# Substitutions in a nanobody designed against a DUF2093 protein

The starting nanobody was modelled against a DUF2093 domain-containing protein from Hyphomicrobiales, where it sat across a short loop and a neighbouring helix. All structures and outcomes here are predictions, with no affinity measurements behind them.

Target sequence: MNRFESPRSSEAVLRYLDGDYEIVKHGSFVSCAVTGAPIPLDELKYWSVARQEPYASGLISFERELEMNPELRSRKKA

Starting nanobody: EVQLVESGGGLVQAGGSLRLSCVASGIGSNLNSMAWYRQPPGNERDWVATIYKNLALYADSVKGRFTVSRDNAKNTLYLQMNSLEPEDTATYYCWDVTKDIWGQGTLVTVSS

This is the structural model for those sequences.
């Protein structure tokens, strides 16, 4: 079992798309892919389609992108 | 394989303090994204705190009372719990969020 117990009964499962998402399993929140913090669906604004990962904030989304694509750090200066 | 082992739980009176430890071991272990969750008796588990890179995040119910930290040299995640309340009674788990690996849990009982 990937987790000690099943996800909480109110946790949703989503499929992330460009600009939207589809609900695979109904629920009220998802867990941030990098912090584990719950994100209510009505507050979910940031995700990666390629990684199928939701993020709790834009800061976390940005930090995750730098982590997964280290070459972006060297491109900060214009 | 990464393995996580929690320790430091026990019985404590309300207003007291405990420090939980979570030791990570195994090939590929790191503490880049680590969380504490808790499951009160008879209830669903709740997120408590996370350390991600240099960011520390807390659930509202523990903010100001709990502090998450890590010691990379010891591969250990800590949760310092102060001003404990009976509502903090739970089994506490550490979780490597990006690898989806959980520890076995450590029981904290806060008596009034």
């Amino acid at each position: 079992m990937n987790r000690f117990e099943s996800p909480r009964s109110s946790e949703a499962v989503l499929r992330y798309l460009d600009g939207d998402y589809e609900i695979v399993k109904h629920g009220s929140f998802v867990s941030c892919a990098v912090t584990g913090a719950p994100i209510p669906l009505d507050e979910l604004k940031y995700w990666s389609v390629a990684r199928q990962e939701p993020y709790a904030s834009g800061l976390i989304s940005f930090e995750r992108e730098l982590e997964m694509n280290p070459e972006l750090r060297s491109r900060k200066k214009a | 394989e990464v393995q996580l082992v929690e320790s430091g739980g026990g019985l404590v009176q309300a207003g007291g303090s405990l420090r939980l430890s979570c030791v990570a071991s195994g090939i590929g272990s790191n503490l880049n994204s680590m969380a504490w969750y808790r499951q009160p008796p008879g209830n669903e588990r709740d997120w408590v705190a996370t350390i991600y890179k240099n960011l520390a995040l807390y659930a509202d119910s523990v903010k100001g009372r709990f502090t998450v930290s890590r010691d990379n040299a010891k591969n250990t995640l800590y949760l310092q719990m102060n001003s404990l309340e009976p509502e903090d009674t739970a089994t506490y788990y550490c979780w490597d969020v990006t690898k989806d690996i959980w520890g076995q849990g450590t029981l904290v009982t806060v008596s009034s």

Numbering is sequential along each chain, and residues belong to the nanobody unless assigned to the target.

Ser33, Tyr37 and Thr50 hydrogen-bonded to the backbone of target Val34, Gly36 and Thr35, respectively, while CDR3 packed against the same stretch. At the helix, Asn32 and Tyr52 hydrogen-bonded to target Glu67, and Lys53 formed a salt bridge with target Glu63.

## 1. Positions 57, 97 and 98

With isoleucine in place of both Leu57 and Val97, and asparagine in place of Thr98, predicted affinity was much lower. The original residues had covered target Val34 and Thr35. The mutant could not be placed reliably, so its contacts were unknown.

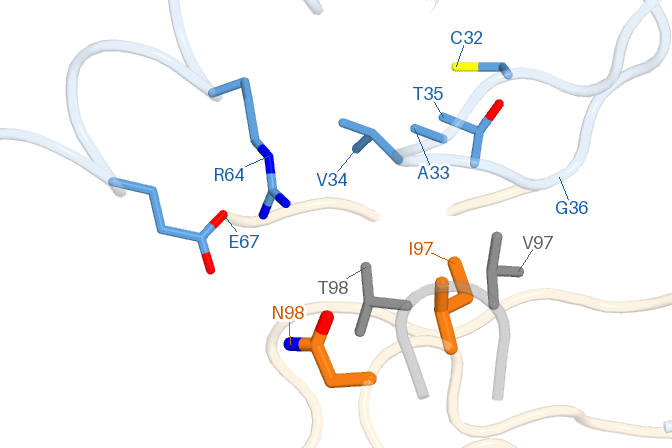
Val97 to isoleucine and Thr98 to asparagine, with old side chains gray, new ones orange, and target residues, including Val34 and Thr35, blue. Each close-up shows one of several predicted models, with close polar atoms joined by dashes; the text counts only contacts that most of the models share.

## 2. Position 33

Asparagine in place of Ser33 sharply decreased predicted affinity. Serine had hydrogen-bonded to the backbone of target Val34. No dependable pose emerged, possibly because the larger amide did not fit so near the loop.

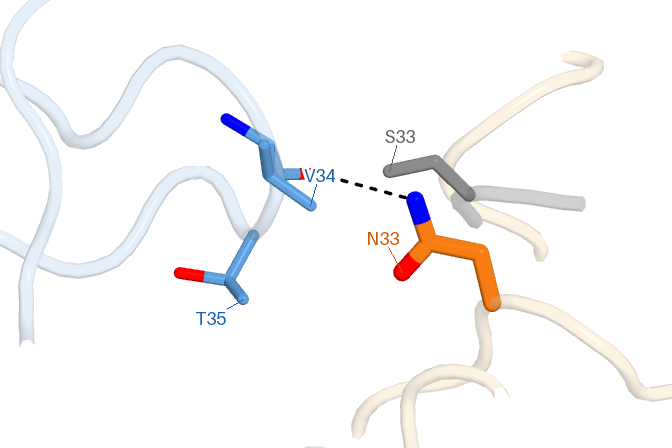
Ser33 to asparagine, beside target Val34 and Thr35.

## 3. Positions 35, 97 and 100

Proline in place of both Ala35 and Val97, with asparagine in place of Asp100, had a negative predicted effect. Of these, only Val97 had made substantial contact, with target Val34 and Thr35. The pose became uncertain, perhaps because proline restricts the backbone and removes its hydrogen-bond donor.

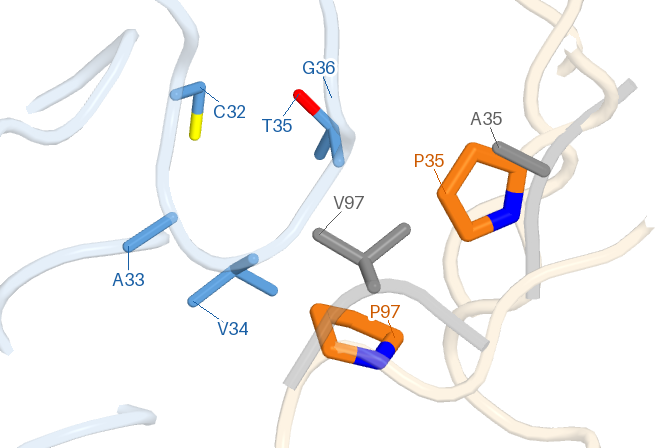
Ala35 and Val97 to proline, with target Cys32 through Gly36.

## 4. Positions 28 and 98

With aspartate in place of Gly28 and tyrosine in place of Thr98, predicted affinity increased greatly. Tyr98 kept threonine's contact with target Val34 and also reached the helix, packing against target Glu67 and hydrogen-bonding to target Arg64 and Glu67. Tyr52 switched its bond from the backbone of target Arg64 to that of target Glu63.

Position 28 had no stable contact before or after, making tyrosine the likelier cause, although it was not tested alone. Both substitutions were carried forward.

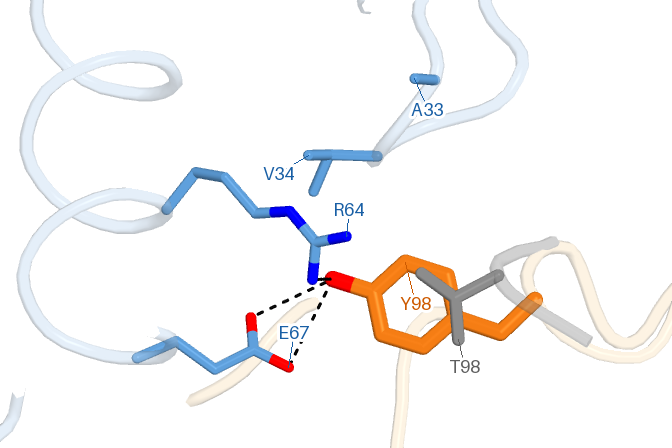
Thr98 to tyrosine, with target Val34, Arg64 and Glu67.

## 5. Positions 35, 52 and 98

Serine in place of Ala35, alanine in place of Tyr52 and histidine in place of Tyr98 left predicted affinity far below that of the best design so far. Both tyrosines had bridged target Val34 and the helix. Losing them together may explain why no reliable pose remained.

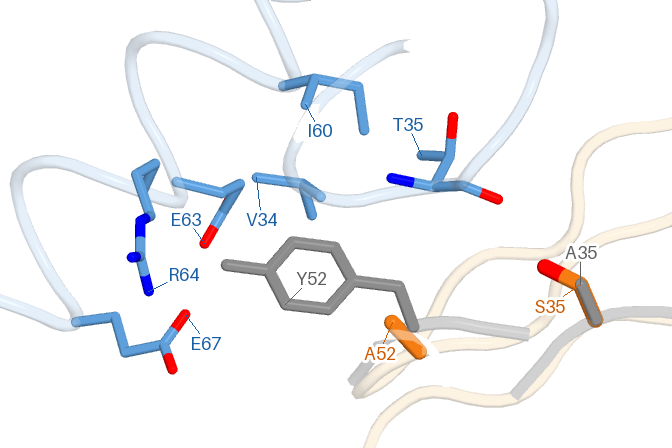
Tyr52 to alanine and Ala35 to serine, overlaid on the earlier pose near target Val34, Thr35 and Glu63.

## 6. Positions 33, 50 and 98

With phenylalanine in place of both Ser33 and Tyr98, and histidine in place of Thr50, the modelled interface deteriorated severely. Each substitution removed a hydroxyl from a residue that had hydrogen-bonded to the target. The pose was unresolved, but rings at 33 and 50 may also have crowded the loop.

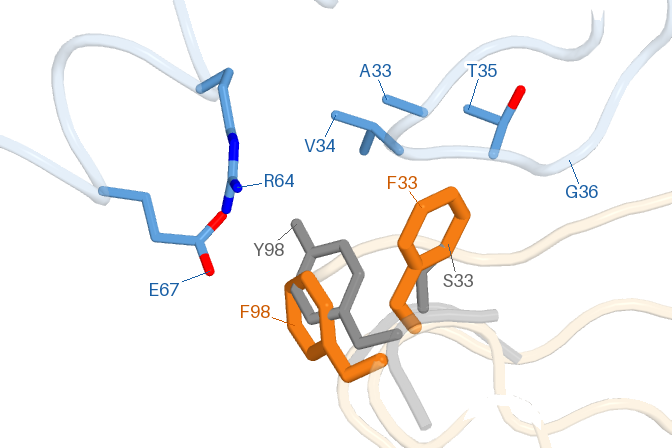
Ser33 and Tyr98 to phenylalanine, overlaid on the earlier pose near target Val34, Arg64 and Glu67.

## 7. Positions 50, 55 and 57

Asparagine in place of Thr50, valine in place of Leu55 and methionine in place of Leu57 gave much lower predicted affinity. These CDR2 residues had contacted target Thr35, Leu59 and Ile60. Without a trustworthy pose, the contacts could not explain the loss.

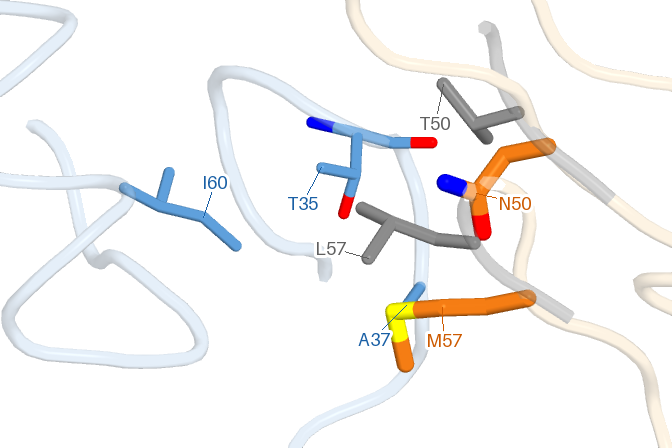
Thr50 to asparagine and Leu57 to methionine, with target Thr35, Ala37 and Ile60.

## 8. Positions 33 and 98

For tyrosine in place of Ser33 and lysine in place of Tyr98, the predicted effect was strongly negative. Placement was uncertain. Bulk at 33 may again have obstructed the loop, and lysine could have been repelled by target Arg64, previously a partner of Tyr98.

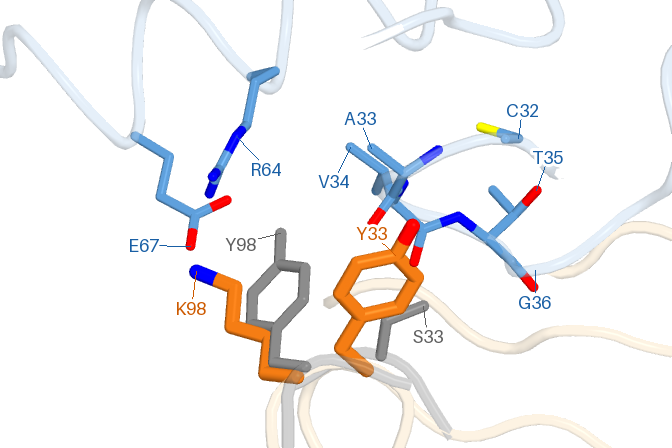
Ser33 to tyrosine and Tyr98 to lysine, overlaid on the earlier pose near target Val34 and Arg64.

## 9. Positions 35, 98 and 100

This mutant carried valine in place of Ala35, glycine in place of Tyr98 and arginine in place of Asp100. Predicted affinity decreased steeply, and no clear pose emerged. Ala35 and Asp100 had only grazed the target, so losing the tyrosine's contacts was a plausible contributor.

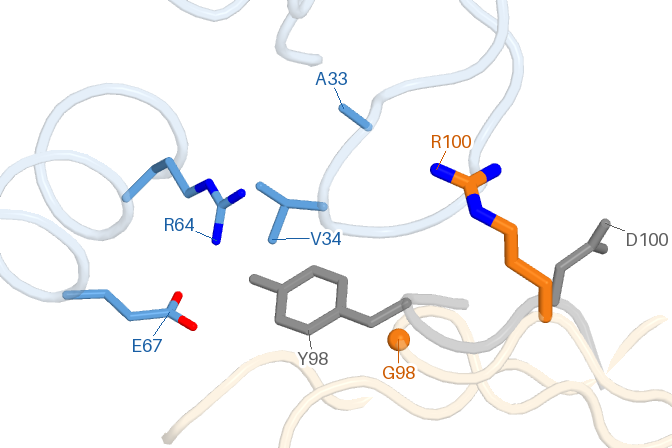
Tyr98 to glycine and Asp100 to arginine, overlaid on the earlier pose with target Val34, Arg64 and Glu67.

## 10. Positions 55 and 98

Serine in place of Leu55 and histidine in place of Tyr98 lowered predicted affinity greatly. The pose was unreliable, but serine would offer target Leu59 little hydrophobic surface, and histidine might fall short of tyrosine's partners on the helix.

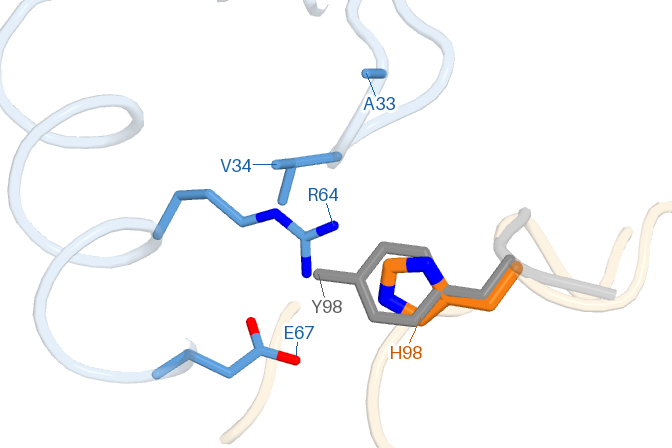
Tyr98 to histidine, overlaid on the earlier pose near target Arg64 and Glu67.

## 11. Positions 97 and 98

With isoleucine in place of Val97 and threonine in place of Tyr98, the modelled interface deteriorated sharply. Val97 had rested against target Thr35 and Gly36, where an extra carbon might not fit, while threonine lacked tyrosine's reach. No reliable pose was available to check either explanation.

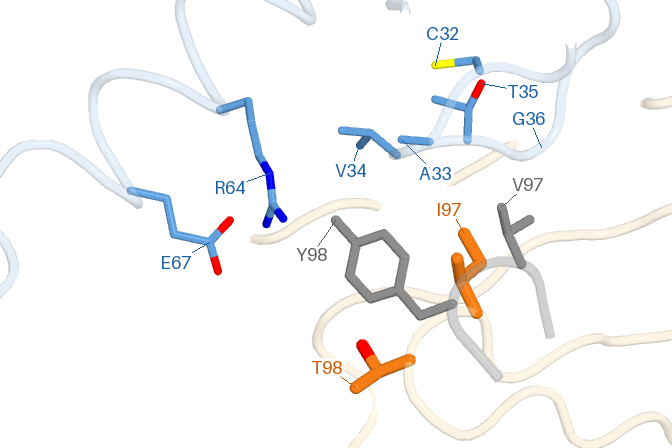
Val97 to isoleucine and Tyr98 to threonine, with target Val34, Thr35, Gly36 and Glu67.

## 12. Positions 52 and 57

Isoleucine in place of Tyr52 and tyrosine in place of Leu57 had a large negative predicted effect. The mutant's placement was unclear. Isoleucine could not reproduce Tyr52's hydrogen bonds to the helix, and the new tyrosine may have disturbed packing against target Thr35 and Ile60.

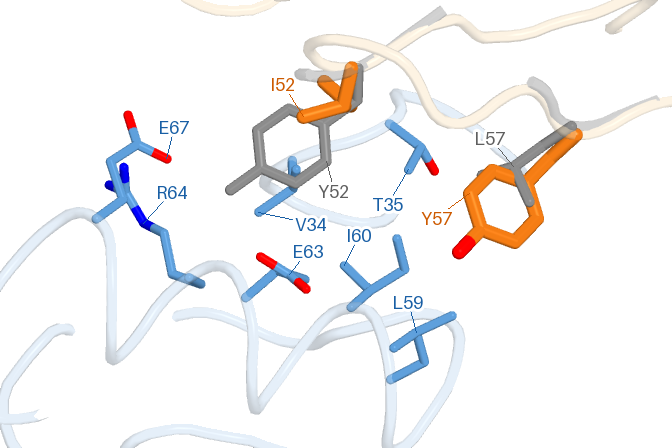
Tyr52 to isoleucine and Leu57 to tyrosine, overlaid on the earlier pose near target Thr35, Ile60 and Glu67.

## 13. Position 97

With threonine in place of Val97, predicted affinity was far lower, and the pose was uncertain. Threonine has nearly valine's shape but exchanges a methyl for a hydroxyl, suggesting that this site against target Thr35 and Gly36 needed a nonpolar side chain.

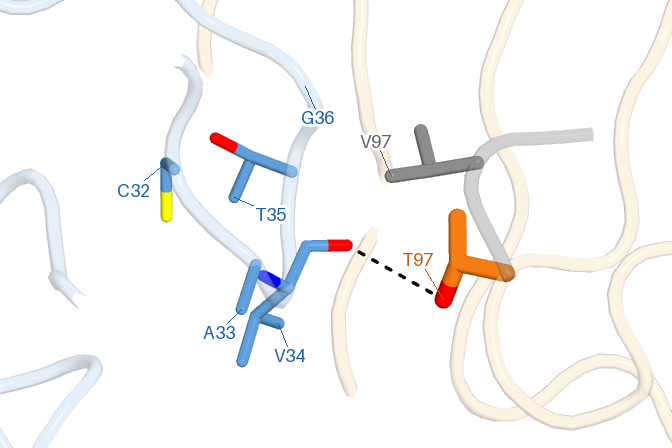
Val97 to threonine, beside target Val34, Thr35 and Gly36.

## 14. Positions 50, 55 and 98

Serine in place of Thr50, phenylalanine in place of Leu55 and threonine in place of Tyr98 gave higher predicted affinity. Ser50 preserved the hydrogen bond to the backbone of target Thr35, and Phe55 extended the packing from target Leu59 to target Glu63. Thr98 lost the helix contacts but still touched target Val34, against which Ser33 and Val97 now also packed.

Tyr98 was therefore dispensable in this combination, perhaps offset by broader packing. This mutant became the best design so far.

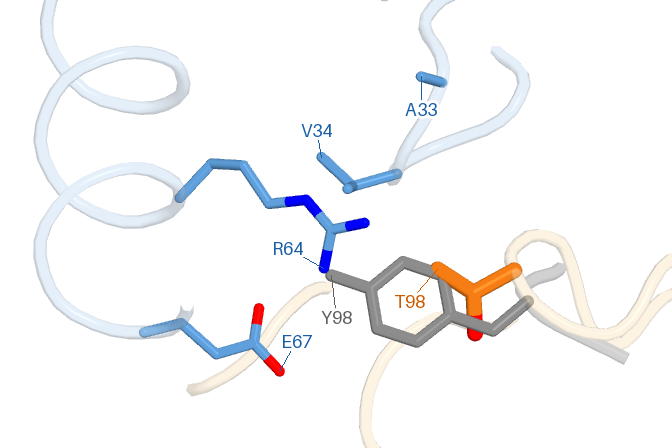
Tyr98 to threonine, with target Val34, Arg64 and Glu67.

## 15. Position 57

With phenylalanine in place of Leu57, the modelled interface improved. Leucine had been touching only target Ile60, whereas the ring also reached target Thr35, probably filling the space between helix and loop better. Lys53 also regained a hydrogen bond to the backbone of target Glu63 and no longer lay near the like-charged target Arg73. The substitution was kept.

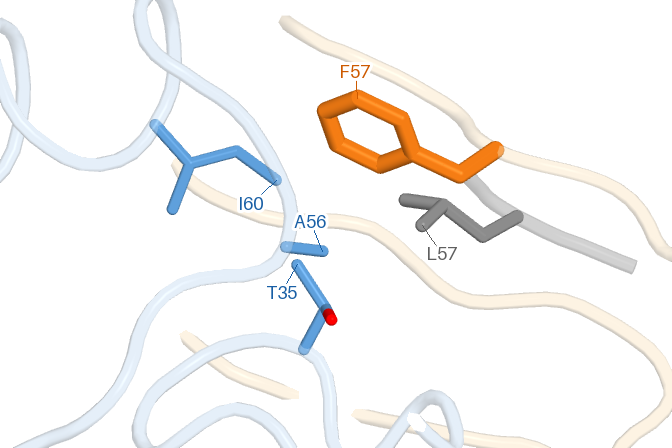
Leu57 to phenylalanine, with target Thr35, Ala56 and Ile60.

## 16. Position 100

Glutamine in place of Asp100 decreased predicted affinity. Neither residue made a stable target contact, so the effect was presumably indirect. Trp47 gained contacts, but Ser33 lost packing against target Val34, as did Trp95 and Val97 against target Gly36.

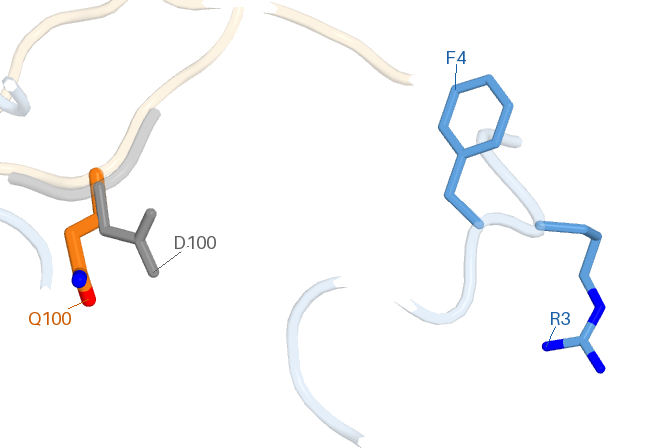
Asp100 to glutamine, with target Arg3 and Phe4.

## 17. Positions 53, 57 and 100

With glutamate in place of Lys53, isoleucine in place of Phe57 and glycine in place of Asp100, predicted affinity was much lower. The salt bridge gave way to a negative charge beside target Glu63 and Glu67, and Ile57 did not reach target Ile60. Repulsion and reduced packing probably both contributed.

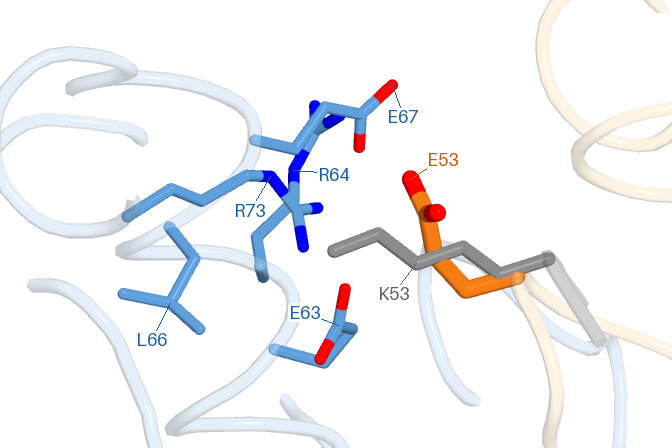
Lys53 to glutamate, with target Glu63, Glu67 and Arg73.

## 18. Positions 32, 52 and 55

Histidine in place of Asn32, with leucine in place of both Tyr52 and Phe55, had a strongly negative predicted effect. Positions 32 and 52 lost their hydrogen bonds to target Glu67, and position 55 no longer touched target Glu63. The pose shifted, suggesting that these contacts had helped orient the nanobody.

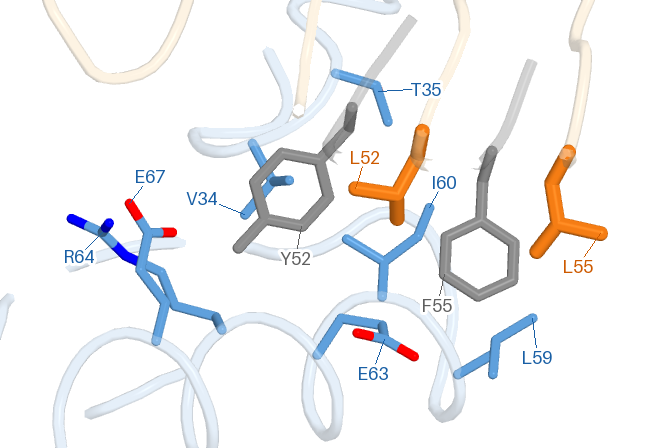
Tyr52 and Phe55 to leucine, with target Leu59, Glu63 and Glu67.

## Final design and target preferences

Mutant 15 was the best overall, with much higher predicted affinity than the start. It carried Asp28, Ser50, Phe55 and Phe57, and position 98 had returned to threonine.

Final nanobody: EVQLVESGGGLVQAGGSLRLSCVASGIDSNLNSMAWYRQPPGNERDWVASIYKNFAFYADSVKGRFTVSRDNAKNTLYLQMNSLEPEDTATYYCWDVTKDIWGQGTLVTVSS

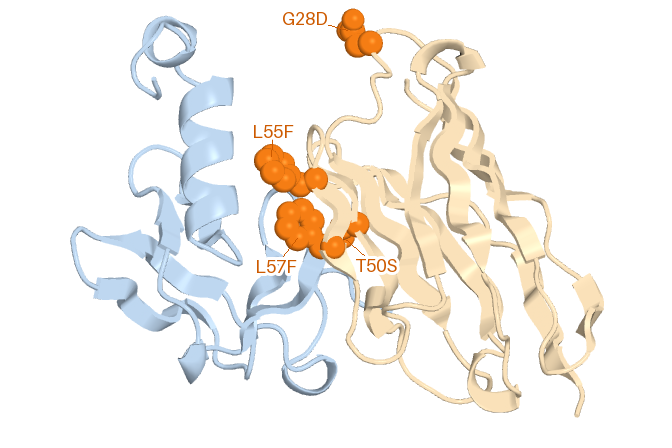
The final complex, with the target pale blue, the nanobody pale orange and side chains differing from the start as orange spheres.

At the target loop, the predictions favored small side chains at 33 and 50, nonpolar valine at 97, and hydrogen bonds to the target backbone from Tyr37 and Ser50. Position 98 covered target Val34 as either tyrosine or threonine, depending on the accompanying substitutions.

At the helix, they favored phenylalanine at 57 against target Ile60 and the loop's Thr35 and, less certainly, at 55 against target Leu59 and Glu63. The target's acidic Glu63 and Glu67 were matched by positive Lys53 and hydrogen-bonding Asn32 and Tyr52.

The predictions disfavored enlarging Ser33, making position 97 polar and exchanging Asp100 for glutamine. They also argued against replacing Tyr52 or reversing the charge at 53, although that evidence came only from combined substitutions.